User: The target is a DUF6916 domain-containing protein from Gammaproteobacteria, and the binder is a 92-residue minibinder.

Target sequence: MNVAAQFPMPTFAQLQAADPYAFALWLGADNRVAIERVQLTQGVAMSARHECFLVFFALPAGLLPQQGVYRVIGPEQQEWLLLMTPVQPEPDGRHVLQAVLHREREPQP

Starting binder: GGIRVEERDVTPEEAERIIEEYASKHKPVSPLEPMTVFRVEDEDGDDDDNVILIYPVYNPKGEVIKLIILHVDDEEEFHFDAQKKIREILQQ

Predicted complex (target, then binder):
Amino acid sequence: MNVAAQFPMPTFAQLQAADPYAFALWLGADNRVAIERVQLTQGVAMSARHECFLVFFALPAGLLPQQGVYRVIGPEQQEWLLLMTPVQPEPDGRHVLQAVLHREREPQP
Amino acid sequence: GGIRVEERDVTPEEAERIIEEYASKHKPVSPLEPMTVFRVEDEDGDDDDNVILIYPVYNPKGEVIKLIILHVDDEEEFHFDAQKKIREILQQ
Repeated sequence: MNVAAQFPMPTFAQLQAADPYAFALWLGADNRVAIERVQLTQGVAMSARHECFLVFFALPAGLLPQQGVYRVIGPEQQEWLLLMTPVQPEPDGRHVLQAVLHREREPQP
Repeated sequence: GGIRVEERDVTPEEAERIIEEYASKHKPVSPLEPMTVFRVEDEDGDDDDNVILIYPVYNPKGEVIKLIILHVDDEEEFHFDAQKKIREILQQ
């Protein structure tokens, strides 16, 4: 794959501000599936200069993911390369991928 | 200072024991799954210098098969992104 893995990491604010239904996973070869951000949770950061948070995406029914690196497409042409792990499915049976973000905070005004 | 990387092939039982051992010695900082973060107190009493991050790697069946353990022992190394660093290790 020619695409360099230089995608930025999302911030909590970016994920919080986005429409939960405006996300997709890139599956390659012009193939995408819509995903829903079903949960966004603050965690405890390793330092005051970091933020830690969990984001959970539900996949369409019938898809059973594995742990791996996924290209996530957000609103306004935002794209992220996220290491995600399958976790407990939604009550409706949709499988869920979780990303743990533990990143340096962006400077605050 | 710096980041020291340790990769350990494990069974699920070994992974649980290793994580519990770190938890008995150090203070947990973040959620335990999938990435666990511990703050390490130095022998000389400077307890804000060192962090240990443990990230499990799973097979397709959902069983843990490896732990990636990062030892971050310099405050300047806190200018890193854990998700990005672990991703880089796994792509090698």

Where does the binder sit?

Expert: It lies across the target's strands, which present hydrophobic side chains such as L83 and V100, and reaches target loops bearing M9, M46 and Q67. All structures and outcomes here come from comparing computed models, not from measurements. Each candidate adds mutations to the best binder so far, called the parent.

User: Where does the V51L candidate, V51->L, stand relative to the parent?

Expert: Far behind in predicted binding. In the starting design, V51 on the binder's fourth strand rests against target M46. With leucine, the binder has no reliable placement. Valine's compact, branched shape suits strands, and the longer leucine may crowd this spot. The start remains the parent.

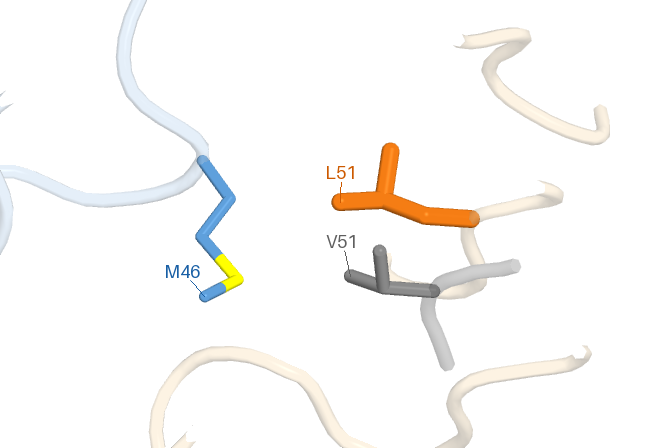
V51->L beside target M46, with the old side chain gray, the new one orange and the target blue. Throughout, dashed lines are the polar contacts of just the one model drawn; the text goes by what most predictions agree on, which may be fewer bonds.

User: What's the likely effect of V51->A with Y58->K?

Expert: Likely a loss in binding, so both are dropped. Alanine offers less surface to target M46. On the same binder strand, Y58 leans on target T85 and hydrogen-bonds through its backbone to target Q67. Lysine could keep that bond but lacks the ring. The modelled complex is uncertain, and either mutation could be responsible.

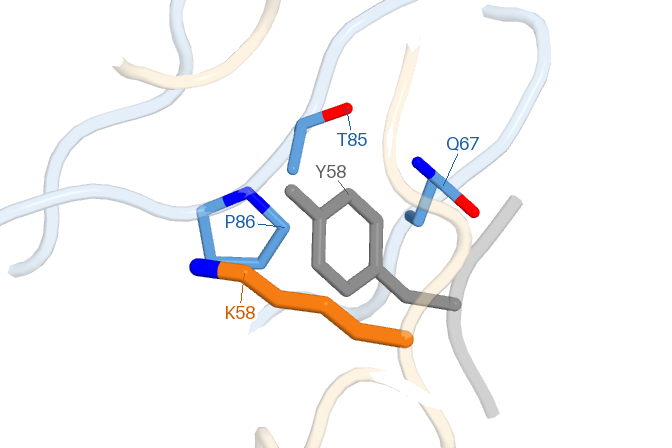
Y58->K with target Q67, T85 and P86.

User: In which direction does Y55->F push binding?

Expert: Downward, by prediction. Y55, on the binder's fourth strand, touches target L83 and hydrogen-bonds to target Q67 and T85. Phenylalanine removes only the hydroxyl, which suggests those bonds matter, though there is no dependable pose to confirm it. Tyrosine stays.

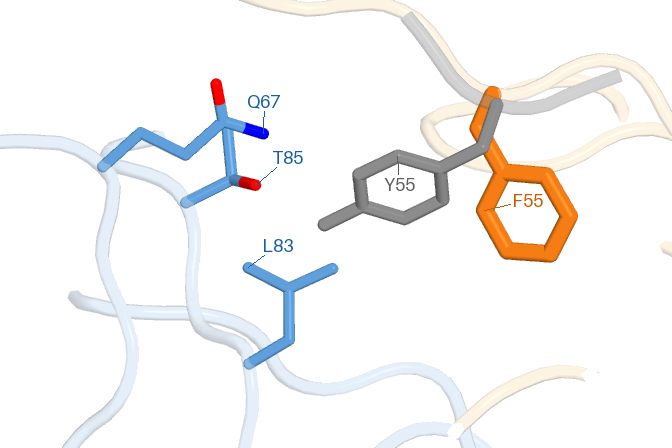
Y55->F with target Q67, L83 and T85.

User: Say whether combining P34->Y, D81->Y and A82->Y raises binding.

Expert: It doesn't; predicted binding falls steeply. The parent's loop residue P34 meets target V100, its D81 lies against target M9 and R103, and A82 in its second helix bonds backbone to backbone with target H102. Three bulky rings may not fit such close quarters, but the candidate has no clear placement and no single culprit. None is kept.

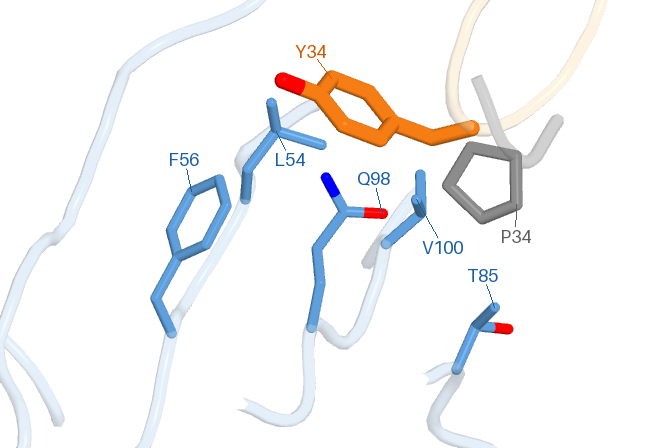
P34->Y laid onto the parent's pose, near target L54, T85 and V100.

User: Any binding penalty or bonus from Y55->I, V57->A and F80->W?

Expert: A heavy predicted penalty, so the parent stands. Isoleucine cannot make binder Y55's side-chain hydrogen bonds, while nearby V57 only grazes target Q67. The binder's loop residue F80 nestles against target M46, where tryptophan may be too large. With no trustworthy pose for the candidate, these explanations remain guesses.

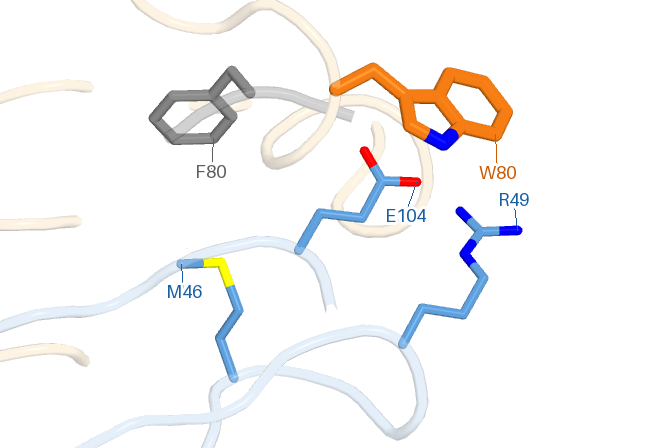
F80->W laid onto the parent's pose, near target M46, R49 and E104.

User: Where does D74->L stand against the parent?

Expert: Far ahead in predicted binding, and it becomes the parent. D74, in a binder loop, has no lasting contact with the target. Leucine settles against target M46 and H50, and its backbone bonds to target R49. Binder V37 also gains contact with target H102, while binder F78 and F80 gain backbone bonds to target R49 and E104, respectively. Replacing a charge with a hydrophobic group beside the methionine plausibly anchors the whole loop.

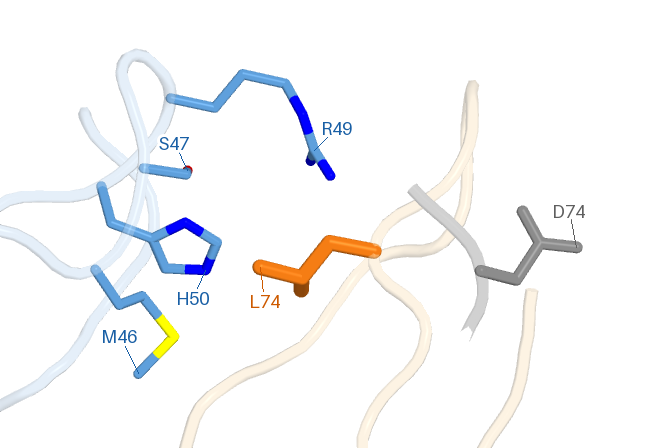
D74->L with target M46, R49 and H50, the old binder laid onto the new pose.

User: What's the likely effect of I86->Y with R87->G?

Expert: Likely a large loss in binding, so neither is kept. Both sit in the binder's second helix. Tyrosine still contacts target L83, as isoleucine does. R87 lies along target V69 and L81 and bonds to the latter's backbone, whereas glycine hardly reaches the target. Lost packing and a floppier helix could explain the result, as could tyrosine's bulk. A new contact between binder Q91 and target V69 does not compensate.

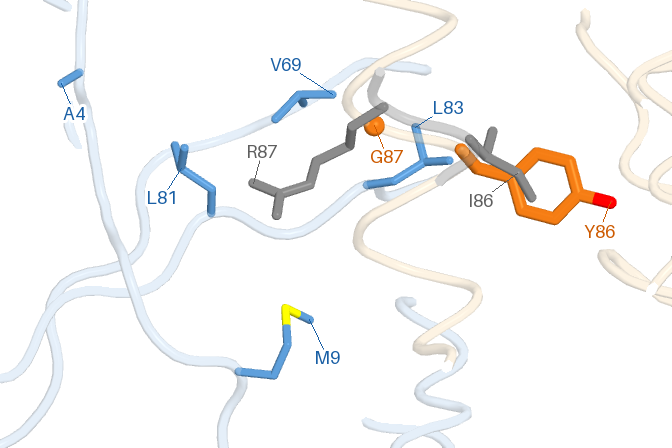
R87->G and I86->Y with target V69, L81 and L83.

User: Which way does F80->G push binding?

Expert: Sharply downward in the prediction. Binder F80 covers target M46 and makes backbone bonds to target H50 and E104; glycine retains only glancing contacts. Binder F78 moves onto target M46, but binder V37, Y58 and L74 each lose a contact. The ring appears to help seat the loop, and it stays.

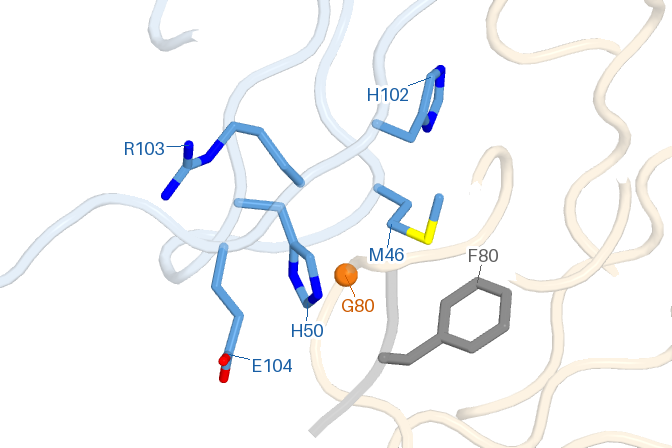
F80->G with target M46, H50 and E104.

User: Say whether V51->L with H79->Y raises binding.

Expert: It doesn't; expected binding is much lower, and both are dropped. The parent's loop residue H79 touches and hydrogen-bonds to target E104, while its V51 meets target M46. The candidate finds no convincing pose. V51->L alone does similar harm to the starting design, so it may suffice to explain this.

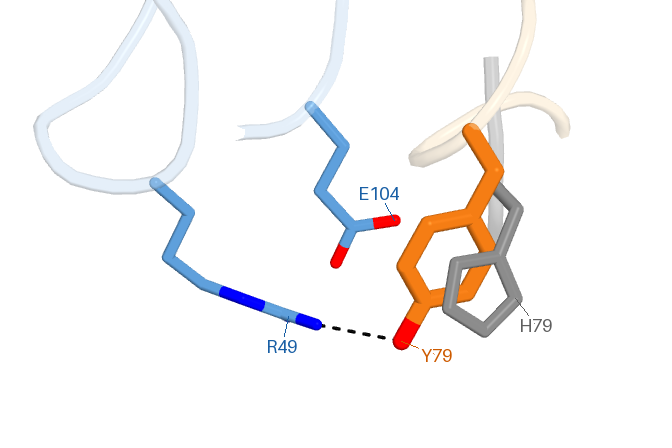
H79->Y with target R49 and E104.

User: Any binding penalty or bonus from Q83->W?

Expert: A severe predicted penalty. Q83, in the binder's second helix, tucks among target M9, L83 and L101 and hydrogen-bonds to the backbone of target L83 and V100. Its slim amide can both donate and accept hydrogen bonds. Tryptophan probably matches neither that chemistry nor the space, and leaves the binder's placement unresolved. Glutamine stays.

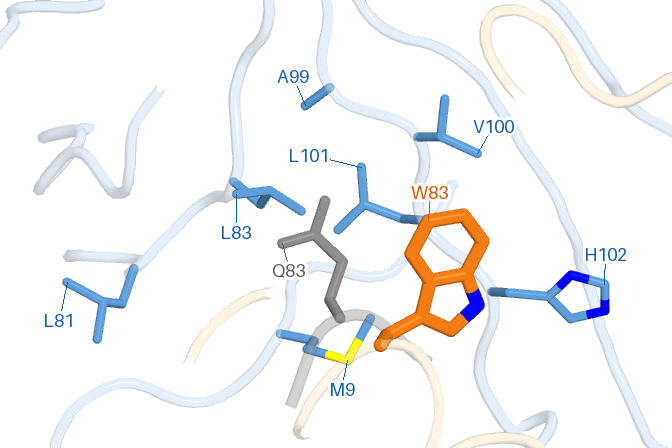
Q83->W with target M9, L83, V100 and L101.

User: Where does H79->Y alone stand relative to the parent?

Expert: Behind it in predicted binding, so histidine stays. Histidine's packing and hydrogen bond with target E104 give way to just a backbone bond. Binder F78 and F80 also lose backbone bonds to target R49 and E104. The smaller polar ring seems a better partner for the glutamate.

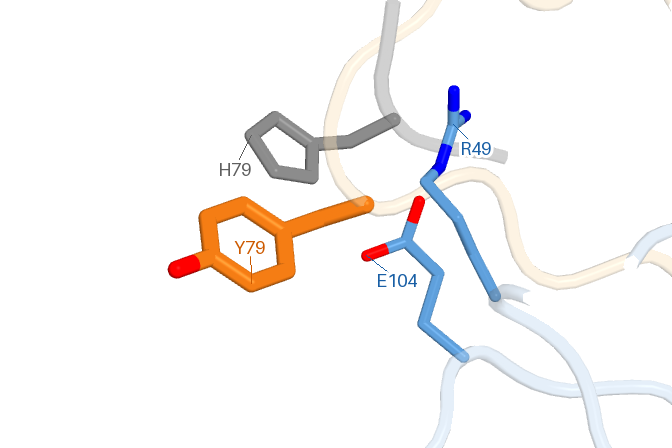
H79->Y beside target R49 and E104.

User: What's the likely effect of V29->I with F78->P?

Expert: Likely a gain in binding, and this becomes the parent. On the binder's second strand, V29 touches target V44, whereas the longer isoleucine reaches target M46. Proline gives up binder F78's backbone bond to target R49 and only skims the surface, though it may stiffen the loop. Binder P34 gains contact with target T85, while some other contacts lapse. Neither mutation can take the credit alone.

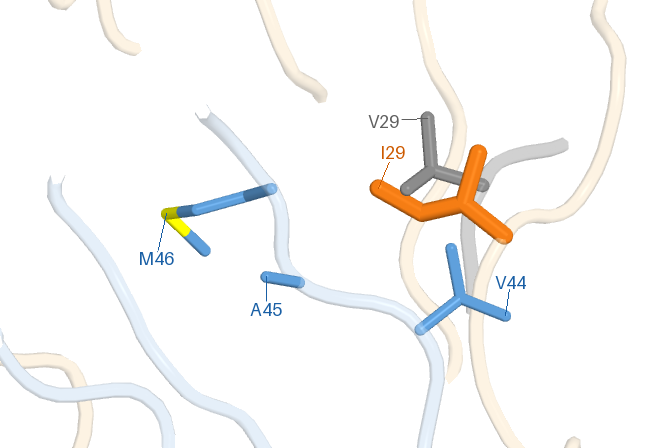
V29->I with target V44, A45 and M46.

User: In which direction does R87->I push binding?

Expert: Nowhere much; predicted binding stays put, and so does the parent. Isoleucine keeps the helix against target V69 and L81 and adds target L83, but loses arginine's bond to the target backbone. Binder P34 also leaves target T85. The gains and losses may simply cancel.

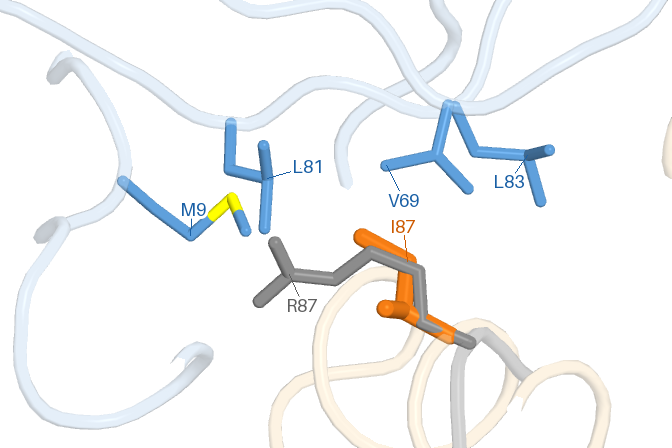
R87->I with target V69, L81 and L83.

User: Say whether P31->W, L53->I and R87->F together raise binding.

Expert: They don't; computed binding drops a long way, and none is kept. The binder's loop residue P31 rests on target L54, but tryptophan finds no stable partner. On the fourth strand, L53->I nearly loses touch with target M46. Phenylalanine spreads across target A4, V69, L81, L82 and L83, so broader contact in one place does not ensure a better candidate.

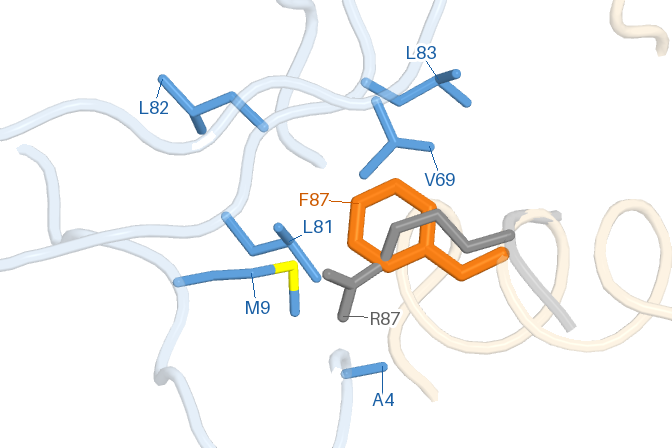
R87->F with target A4, V69, L81, L82 and L83.

User: Any binding penalty or bonus from P60->A?

Expert: No real penalty is predicted, and no bonus either. P60, in a binder loop, sits against target Q66, which alanine merely brushes. That contact seems to contribute little. The parent is unchanged.

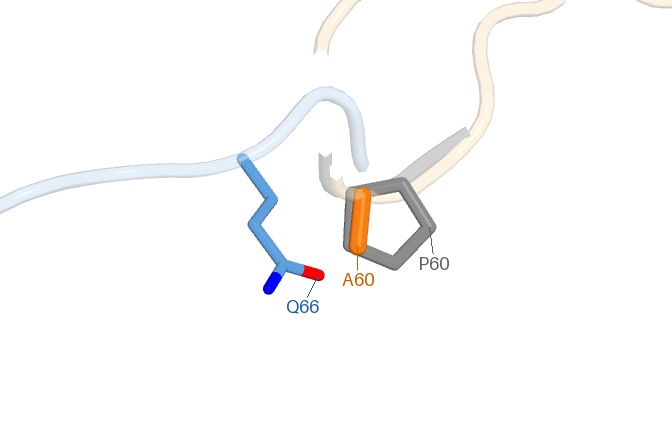
P60->A with target Q66.

User: Where does the candidate with P56->R, P60->A and R87->I stand?

Expert: Ahead in predicted binding, so all three carry forward. On the fourth strand, arginine keeps proline's backbone bond to target Q67. Alanine again only brushes target Q66, and isoleucine meets target A4, V69, L81 and L83. Binder V37 gains contact with target M46, and binder Y58 with target Q67. Since P60->A and R87->I are each neutral alone, P56->R or the combination probably matters. Removing a proline could relax the strand, but the contacts at that position don't explain the gain.

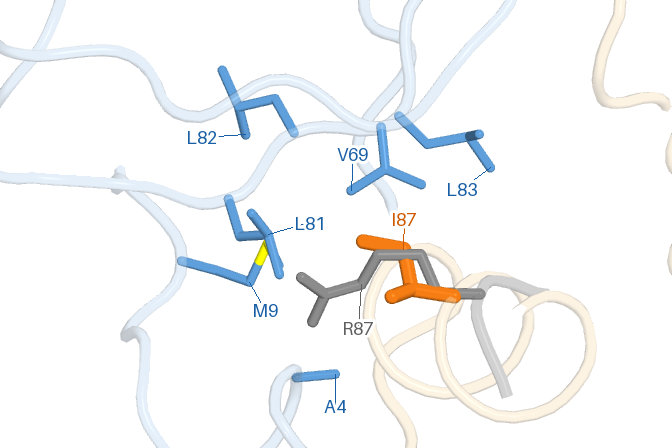
R87->I with target A4, V69, L81 and L83.

User: What's the likely effect of A82->L with Q91->Y?

Expert: Likely a large loss in binding, so the parent stands. In the second helix, leucine keeps the backbone bond to target H102 and adds packing there. Tyrosine settles on target V69, which glutamine only grazes. Yet binder V37, Y58 and L90 lose their packing against target M46, Q67 and L83, respectively. The extra bulk may shift the binder on its site.

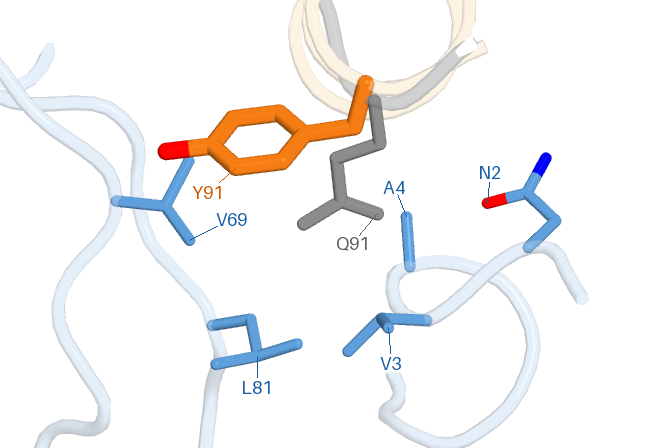
Q91->Y with target N2, V3, A4, V69 and L81.

User: Which design is best overall?

Expert: The one carrying V29->I, P56->R, P60->A, D74->L, F78->P and R87->I. It is predicted to bind far better than the start, with a confidently modelled interface.

Final binder: GGIRVEERDVTPEEAERIIEEYASKHKPISPLEPMTVFRVEDEDGDDDDNVILIYRVYNAKGEVIKLIILHVDLEEEPHFDAQKKIIEILQQ

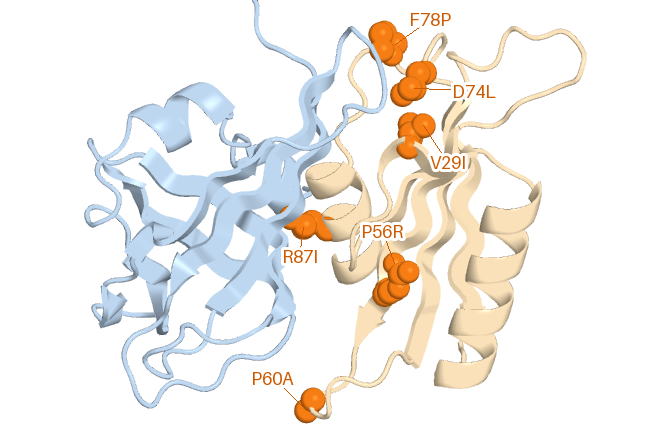
The final complex, with the target pale blue, the binder pale orange and side chains that differ from the start as orange spheres.

User: What does this target want from a binder?

Expert: The predictions favor a hydrophobic cluster around target M46, made by binder I29, V37, V51, L74 and F80. Single mutations support leucine over aspartate at 74, phenylalanine over glycine at 80, and valine over leucine at 51.

They also favor well-placed polar groups: binder Y55's hydroxyl toward target Q67, binder H79 beside target E104, and binder Q83's amide against the target backbone. Along the second helix, binder I86, I87 and L90 cover target L83, although arginine at 87 does about as well in a direct comparison. Binder position 60 accepts proline or alanine.

The predictions argue against stripping away those hydrogen bonds, putting glycine at packing positions, or enlarging binder positions 51 and 83. Extra bulk at 82, 86 and 91 is also suspect, though seen only in combinations. Aim for side chains sized to their space, since new local contacts can come at the expense of the rest of the interface.